Side-chain replacements in a nanobody against a nucleotidyl transferase domain protein

The starting design is a nanobody (VHH) modelled against a polymerase nucleotidyl transferase domain-containing protein from Thermoproteaceae. All structures and outcomes here are computed, so every statement about binding is a prediction, not a measurement.

Target sequence: MYFRKTLLKMHSEIETWIKRLCEQGYTVVLFGSRARGEARIDSDWDVVVIGEEAPEPPPNDLAQVHYATPNEAEALVRDFNTIFIDAFYEGKLLCGNADLYSRLKKLAEATTRGLVKTKDGWMPASLPGK

Starting design: EVQLVESGGGVVQPGGSLRLSCAASGFTISPYYMYWYRQAAGIERELIASITDRGRASYVDSVKGRFTISRDNSENTMYLQMNSLRAEDTGLYYCAAILFGIGTPKTIEEYWGQGTLVTVSS

The predicted pose of the binder on its target:
């Protein structure tokens, strides 16, 4: 557990690092509690980073970073990798390729058809018409 | 009070043009990343364009070459120039802004407008 002053510095470092990735042309998707508006000051930054090369590492361990190439990201969503499914189901595009993001979000929606996200994971839904 | 207010929507014939504006009040857009979304009836809100604080734009394929996102920090306003409009472009257009790269201790600052209606019909 970190003091509040240290947490503020860690957040500032992560925000600066994400901005550098954006300037370098990566696609960055925020997901998890921060994307849902449920984050606390000590909550992680859950990010997917998509690009042809691995990004520079995060500045501290408050960032949970998941790297893939565009083709790998598509495969991970199609094959129901829960991190990438969560990223494109609930995530927010911070920067990068809007078309790639939109396509992967639609793929995640198709891949999760008939399921609902619960606190215990993805579960079958019993909904009329879907 | 913080607000994003969209304007410039209306009824236009196929092939026509509209220019949407997203005016911010209560904050300065210059450090924000900004976005246009649209929502057609019965469909979830979809991202269509984004622009970073430094002006790097990105578009979904369905609007590339027809729509142009831009920003004017001195006017505190983002724009969407929409050309060669099609019936499938009909919907509510929302702007959004996310504060990014400035140390916010709790959450990402995210603001949304209320939407402006675009109708493309004969």
């Amino acid at each position: 557990m970190y003091f509040r002053k240290t947490l503020l510095k860690m957040h500032s470092e992560i925000e600066t690092w994400i901005k550098r990735l954006c300037e370098q042309g990566y696609t960055v998707v925020l997901f998890g509690s921060r994307a849902r508006g449920e984050a606390r000051i000590d909550s992680d930054w859950d990010v997917v980073v998509i690009g042809e090369e691995a990004p520079e590492p995060p500045p501290n361990d408050l960032a949970q970073v998941h790297y893939a190439t565009p083709n790998e990201a598509e495969a991970l969503v199609r094959d129901f990798n829960t991190i990438f499914i969560d990223a494109f189901y609930e995530g927010k595009l911070l920067c990068g390729n809007a078309d790639l993001y939109s396509r992967l979000k639609k793929l995640a929606e198709a891949t999760t058809r008939g399921l609902v996200k619960t606190k215990d994971g993805w579960m079958p839904a019993s909904l009329p018409g879907k | 009070e913080v607000q994003l207010v969209e304007s410039g929507g209306g009824v236009v014939q196929p092939g026509g043009s509209l220019r949407l504006s997203c005016a911010a009040s209560g904050f300065t857009i210059s450090p924000y990343y900004m976005y246009w979304y649209r929502q057609a009836a019965g469909i979830e809100r979809e991202l269509i364009a984004s622009i970073t604080d430094r002006g790097r734009a990105s578009y979904v394929d369905s609007v590339k070459g027809r729509f142009t996102i831009s920003r004017d920090n001195s006017e505190n306003t983002m724009y969407l120039q929409m050309n060669s409009l099609r019936a499938e472009d009909t919907g509510l257009y929302y702007c959004a802004a996310i504060l990014f790269g400035i140390g916010t201790p709790k959450t990402i600052e995210e603001y949304w407008g209320q939407g402006t209606l675009v109708t493309v019909s004969s």

Numbering runs sequentially along each chain, without an antibody scheme. Residues belong to the nanobody unless marked as the target's.

CDR3 supplies much of the nonpolar contact: Phe100 lies against target Ile18, Lys19 and Leu94, Pro105 against target Leu8 and Ile41, and Ile108 against target Leu30 and Trp45. In CDR1, Tyr33 covers target Cys22, Leu94 and Cys95. Tyr35, Arg56 and Ser58 hydrogen-bond to the target backbone, while Glu46, Asp53, Arg54 and Glu110 form salt bridges with target Lys106, Lys19, Glu23 and Lys92, respectively. Each trial is built on and compared with the template, the best design so far.

Trial 1. With p.Pro105Leu in CDR3, the modelled interface deteriorates sharply. Proline rests on target Leu8 and Ile41, whereas the leucine variant cannot be placed reliably. Leucine is also nonpolar, so the loss may lie in proline's compact ring and its restraint of the backbone. The starting design remains the template.

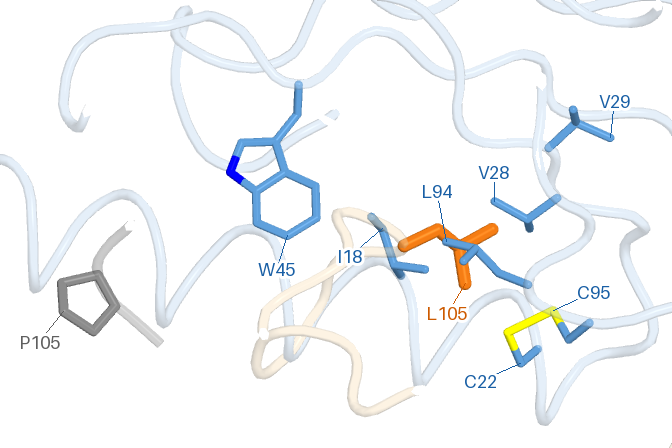
The p.Pro105Leu replacement is overlaid on the template pose, old side chain gray and new orange, with target residues including Ile18, Trp45 and Leu94 in blue. Throughout, dashed lines are the polar contacts of just the one model drawn; a bond that most other predictions lack is treated as absent in the text.

Trial 2. The CDR3 replacement p.Thr104Arg scores far below the template. Thr104 has no stable contact with the target, and the variant has no dependable pose, so contacts do not explain the result. Threonine stays.

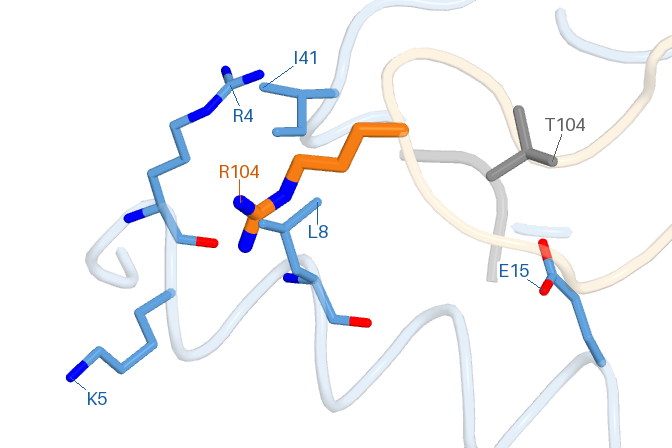
An overlay of p.Thr104Arg on the template pose shows target Arg4, Lys5, Leu8 and Glu15.

Trial 3. Pairing p.Thr107Gly with p.Glu110Thr in CDR3 improves the modelled interface greatly. Position 107 only grazes target Arg34 and Ala39 before and after, and Thr110 gives up the salt bridge to target Lys92. Elsewhere, the backbones of Gly101 and Ile102 gain hydrogen bonds to target Glu15 and Tyr33 reaches target Lys19, although Lys106 loses its backbone bond to target Arg34. Glycine may let the loop settle differently, but neither replacement is tested alone. Both enter the template.

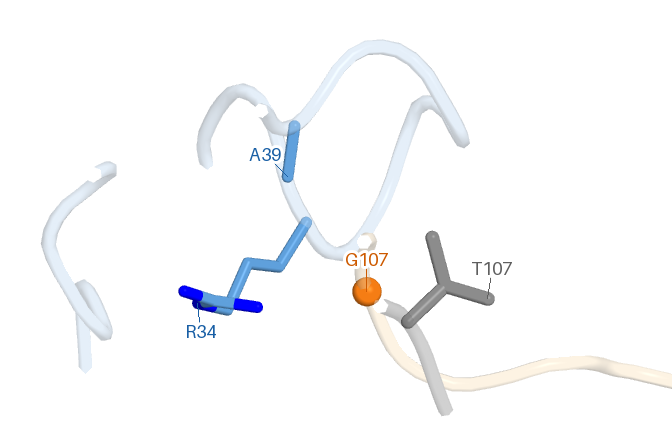
The p.Thr107Gly replacement appears with target Arg34 and Ala39.

Trial 4. Combining p.Tyr33Lys in CDR1 with p.Gly103Tyr and p.Lys106Trp in CDR3 makes the design much less likely to bind, by the model. In the template, Tyr33 lies across target Lys19, Cys22, Leu94 and Cys95, the Gly103 backbone bonds to target Glu15, and Lys106 skims the surface. No trustworthy pose emerges for the variant. A charge on that largely nonpolar patch could be responsible, as could bulky rings in the loop. None is kept.

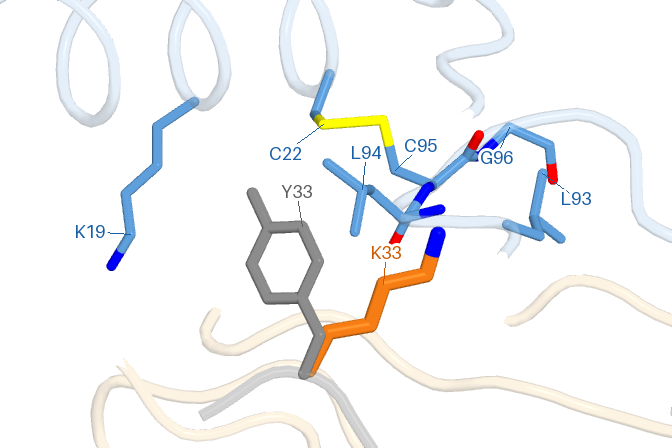
Laid onto the template pose, p.Tyr33Lys is shown with target Lys19, Cys22, Leu94 and Cys95.

Trial 5. A variant carrying p.Ser58His and p.Tyr59Lys in CDR2, plus p.Gly107Trp in CDR3, scores far below the template and is dropped. Ser58 bonds to the backbone of target Gly96 and Ala98, while the other two positions make only glancing contact. Histidine may be too large for serine's close approach, but the variant's placement is uncertain and the effects cannot be separated.

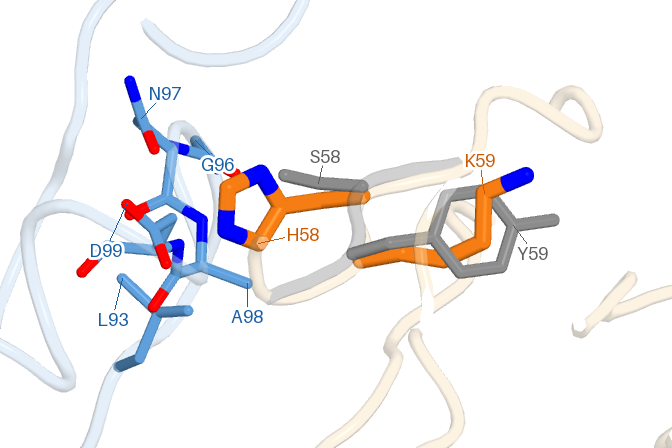
Both p.Ser58His and p.Tyr59Lys are overlaid on the template pose with target Gly96, Asn97, Ala98 and Asp99.

Trial 6. Under p.Ile98Val and p.Thr110Asp, both in CDR3, the modelled interface deteriorates severely. Ile98 leans on target Leu94, and Thr110 just reaches target Lys92. Aspartate could in principle pair with that lysine, but the model finds no convincing arrangement. Valine's shorter reach is one possible cause. The template stands.

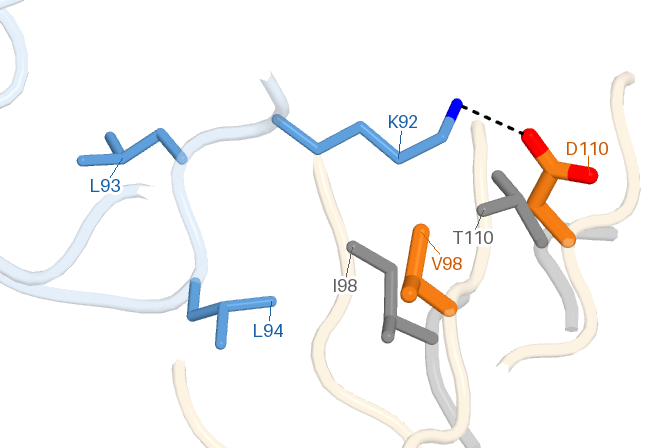
The replacements p.Ile98Val and p.Thr110Asp appear with target Lys92, Leu93 and Leu94.

Trial 7. The CDR3 pair p.Pro105Glu and p.Gly107Thr scores below the template. Glu105 still meets target Leu8 and Ile41 and adds a salt bridge to target Arg4, but lacks proline's backbone bond to target Arg34. Thr107 settles against target Gly37, while Tyr33 loses target Lys19 and Val60 loses target Ala98. The new charge pair apparently cannot offset the scattered losses, and neither replacement is retained.

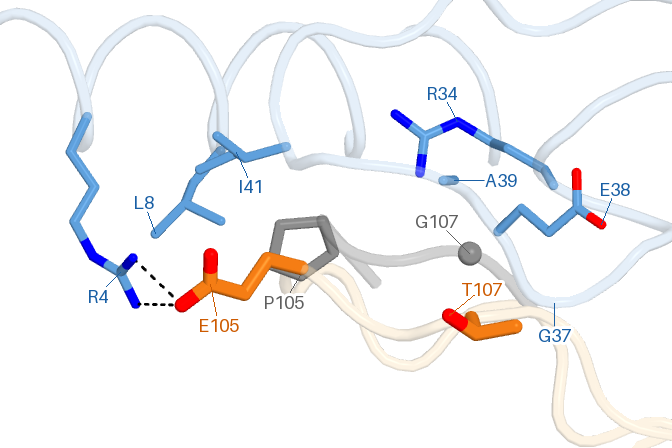
Target Arg4, Leu8, Arg34, Gly37 and Ile41 are drawn with p.Pro105Glu and p.Gly107Thr.

Trial 8. On its own, p.Gly103Ser in CDR3 leaves the design far less likely to bind, by the model. Gly103 bonds through its backbone to target Glu15, and the serine variant has no well-defined pose. The loop, as it sits in this particular template, may accommodate a side chain poorly. The template is unchanged.

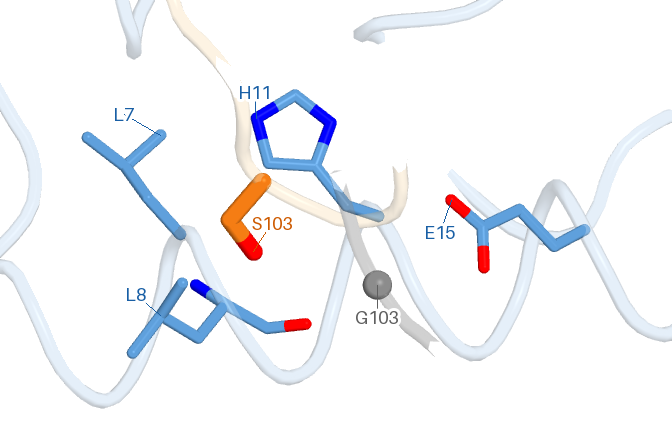
An overlay of p.Gly103Ser on the template pose includes target Leu8, His11 and Glu15.

Trial 9. Together, p.Gly101Glu and p.Gly107Trp in CDR3 score far below the template and are set aside. The Gly101 backbone bonds to target Glu15, and Gly107 brushes target Arg34 and Ala39. The variant's own contacts are unresolved. Glutamate might repel target Glu15, and tryptophan might crowd the loop.

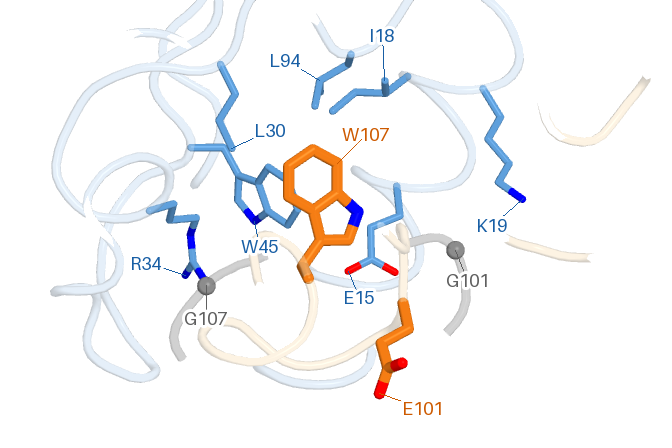
Laid onto the template pose, p.Gly101Glu and p.Gly107Trp appear with target Glu15, Lys19, Arg34 and Trp45.

Trial 10. After p.Ile108Leu in CDR3, the modelled interface deteriorates greatly. Both isomers contact target Leu30, Trp45 and Leu94. However, Tyr33 loses target Leu94, Tyr35 its bond to the target Leu93 backbone, and Glu46 its salt bridge to target Lys106, while Arg56 gains a bond to the target Cys22 backbone. Moving a side-chain branch seems to shift how the wider binding face sits. Isoleucine stays.

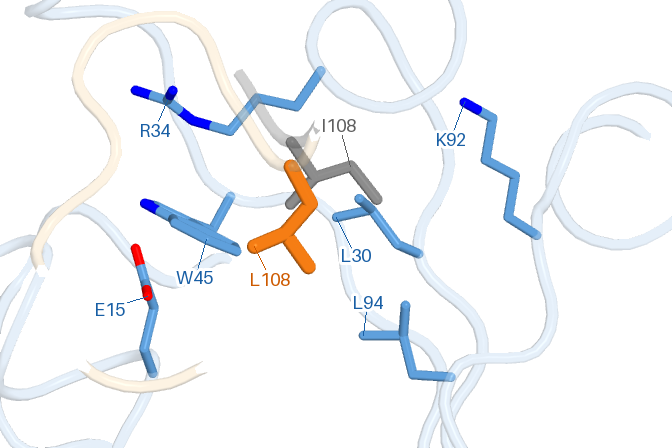
The p.Ile108Leu replacement is shown with target Leu30, Trp45 and Leu94.

Trial 11. The CDR2 replacement p.Asp53Glu makes binding much less likely, by the model. Asp53 pairs with target Lys19 while lying near the like-charged target Glu23. Glutamate preserves the charge, yet yields no reliable pose. Its extra methylene may upset the spacing between attraction and repulsion, and aspartate is retained.

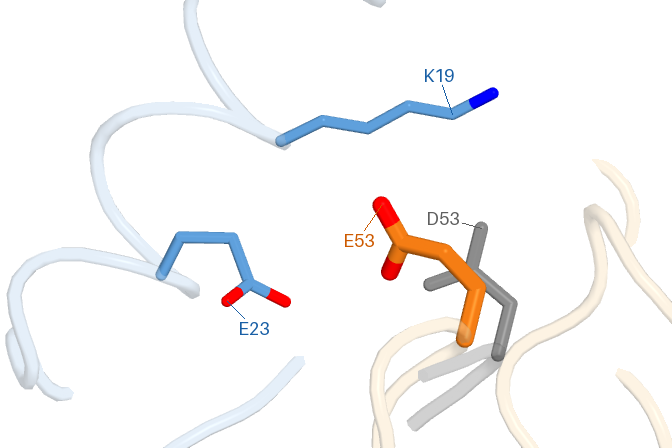
Target Lys19 and Glu23 are drawn with p.Asp53Glu.

Trial 12. With p.Arg54Lys in CDR2 and p.Ile98Thr in CDR3, the design scores far below the template. Arg54 rests against target Glu23 and Ile98 against target Leu94, but the variant cannot be positioned with confidence. Losing either arginine's broad, flat tip or isoleucine's nonpolar bulk could matter. Neither replacement is kept.

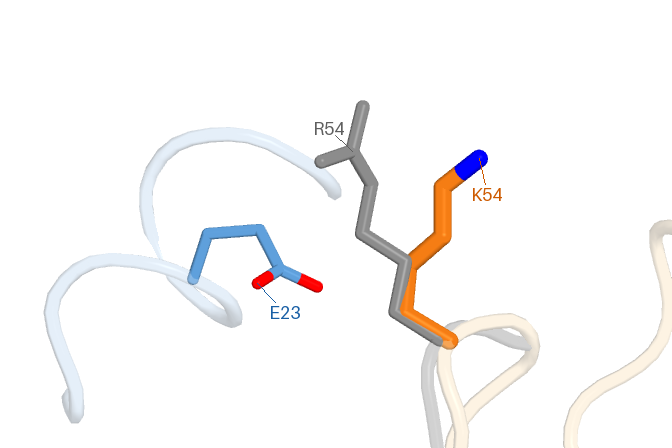
The p.Arg54Lys replacement is overlaid on the template pose with target Glu23.

Trial 13. Introducing p.Pro105Ile in CDR3 causes a steep deterioration in the modelled interface. Proline contacts target Leu8 and Ile41 and bonds through its backbone to target Arg34, while isoleucine leaves the pose in doubt. As with leucine, hydrophobicity appears to be no substitute for the ring's geometry. Proline remains.

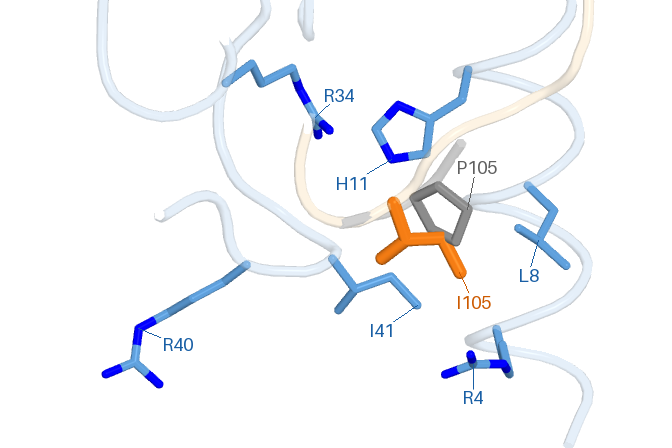
The p.Pro105Ile replacement appears with target Leu8, His11, Arg34 and Ile41.

Trial 14. The CDR2 replacement p.Tyr59Thr scores above the template. Either residue makes only faint contact with target Ala98 and Asp99, so the benefit is probably indirect. Neighbouring Ser58 now nestles against target Ala98, and Arg56 adds a bond to the target Cys22 backbone. Meanwhile, Glu46 loses its salt bridge to target Lys106, and Thr104 its backbone bond to target Glu15. The variant becomes the template.

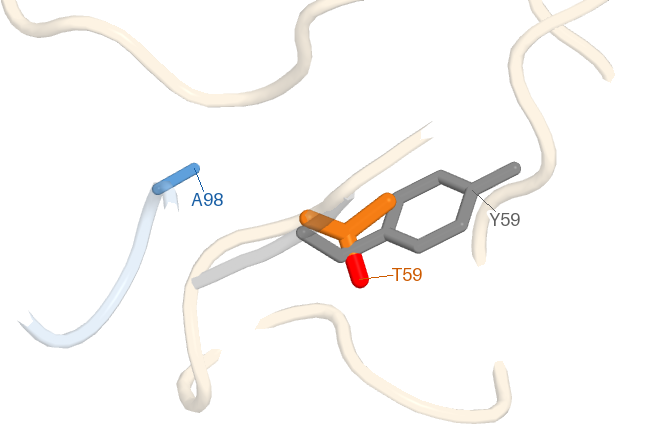
Target Ala98 is drawn with p.Tyr59Thr.

Trial 15. Combining p.Tyr33Phe in CDR1 with p.Gly103Ser and p.Thr110Glu in CDR3 makes the design more likely to bind, by the model. Phe33 keeps tyrosine's partners, suggesting that the hydroxyl is dispensable. Ser103 has no steady contact where glycine had marginal ones, and Glu110 exchanges threonine's hydrogen bond to target Lys92 for packing and a salt bridge. Glu46 regains target Lys106, Ile102 meets target Ser12 and Ile108 meets target Lys92, while Leu47 loses target Leu93 and Gly101 its bond to target Glu15. Ser103 fares badly alone in trial 8, so its effect may depend on context or be outweighed here. All three enter the template, with no separate credit.

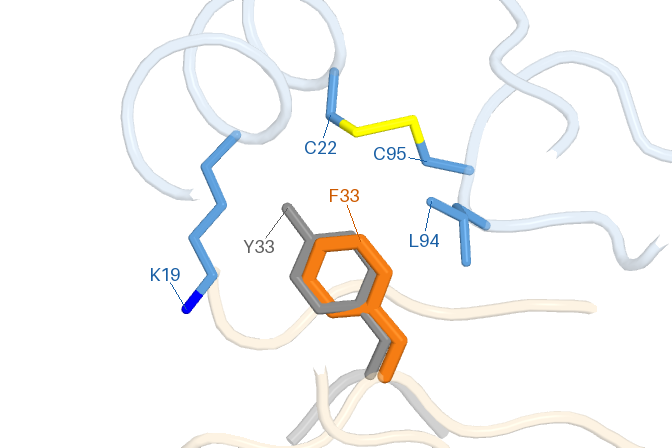
The p.Tyr33Phe replacement is shown with target Lys19, Cys22, Leu94 and Cys95.

Trial 16. The CDR3 pair p.Ile98Ala and p.Pro105Ser scores far below the template. Ile98 now lies against target Lys92, whereas alanine finds no lasting partner. Pro105 contacts target Leu8, His11 and Ile41, with backbone bonds to target His11 and Arg34, but serine merely grazes target Arg34, Arg40 and Ile41. Ile102 also loses target Ser12. Both replacements appear to remove useful nonpolar surface, and neither is kept.

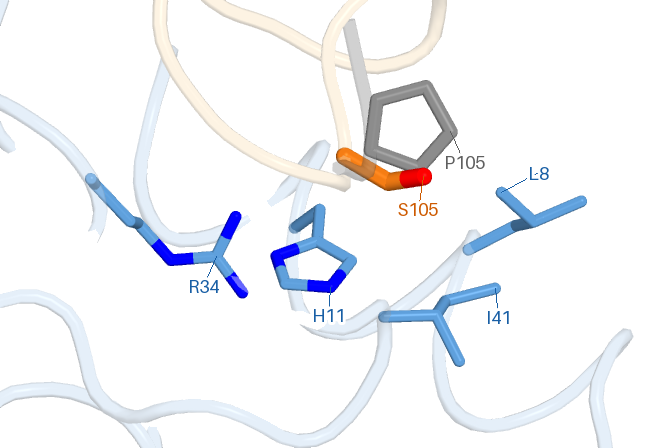
Target Leu8, His11, Arg34 and Ile41 are drawn with p.Pro105Ser.

The best design overall comes from trial 15. It scores far above the start, with a confidently modelled interface, and carries p.Tyr33Phe, p.Tyr59Thr, p.Gly103Ser and p.Thr107Gly, with position 110 back at glutamate.

Final design: EVQLVESGGGVVQPGGSLRLSCAASGFTISPYFMYWYRQAAGIERELIASITDRGRASTVDSVKGRFTISRDNSENTMYLQMNSLRAEDTGLYYCAAILFGISTPKGIEEYWGQGTLVTVSS

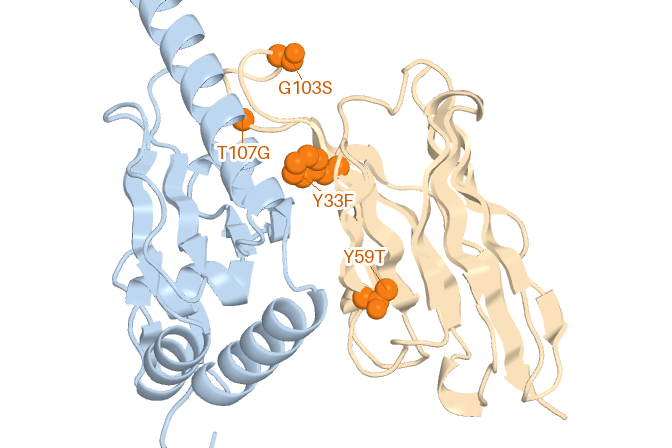
The final complex shows the target in pale blue and the nanobody in pale orange, with side chains that differ from the start as orange spheres.

Against this target, the predictions favor closely fitted nonpolar side chains: an aromatic ring at 33 over target Cys22, Leu94 and Cys95, proline at 105 against target Leu8 and Ile41, and isoleucine at 108. Isoleucine also seems preferred at 98, though it is only replaced alongside other residues. Phe100 packs broadly and Tyr35 and Arg56 bond to the target backbone, but none of these is varied.

Around that core, the favored pattern is a short acidic side chain at 53 for target Lys19 and a small hydrogen-bonding serine at 58, with threonine beside it at 59. Target Lys92 accepts glutamate or threonine at 110. Every improved design has glycine at 101 and 107, which may help the CDR3 backbone approach target Glu15.

The predictions argue against replacing Pro105, lengthening Asp53 or placing arginine at 104. Less directly, they disfavor lysine at 33, smaller residues at 98 and bulky ones at the CDR3 glycine sites. Even leucine for Ile108 is costly in the model, so each replacement is best judged across the whole interface.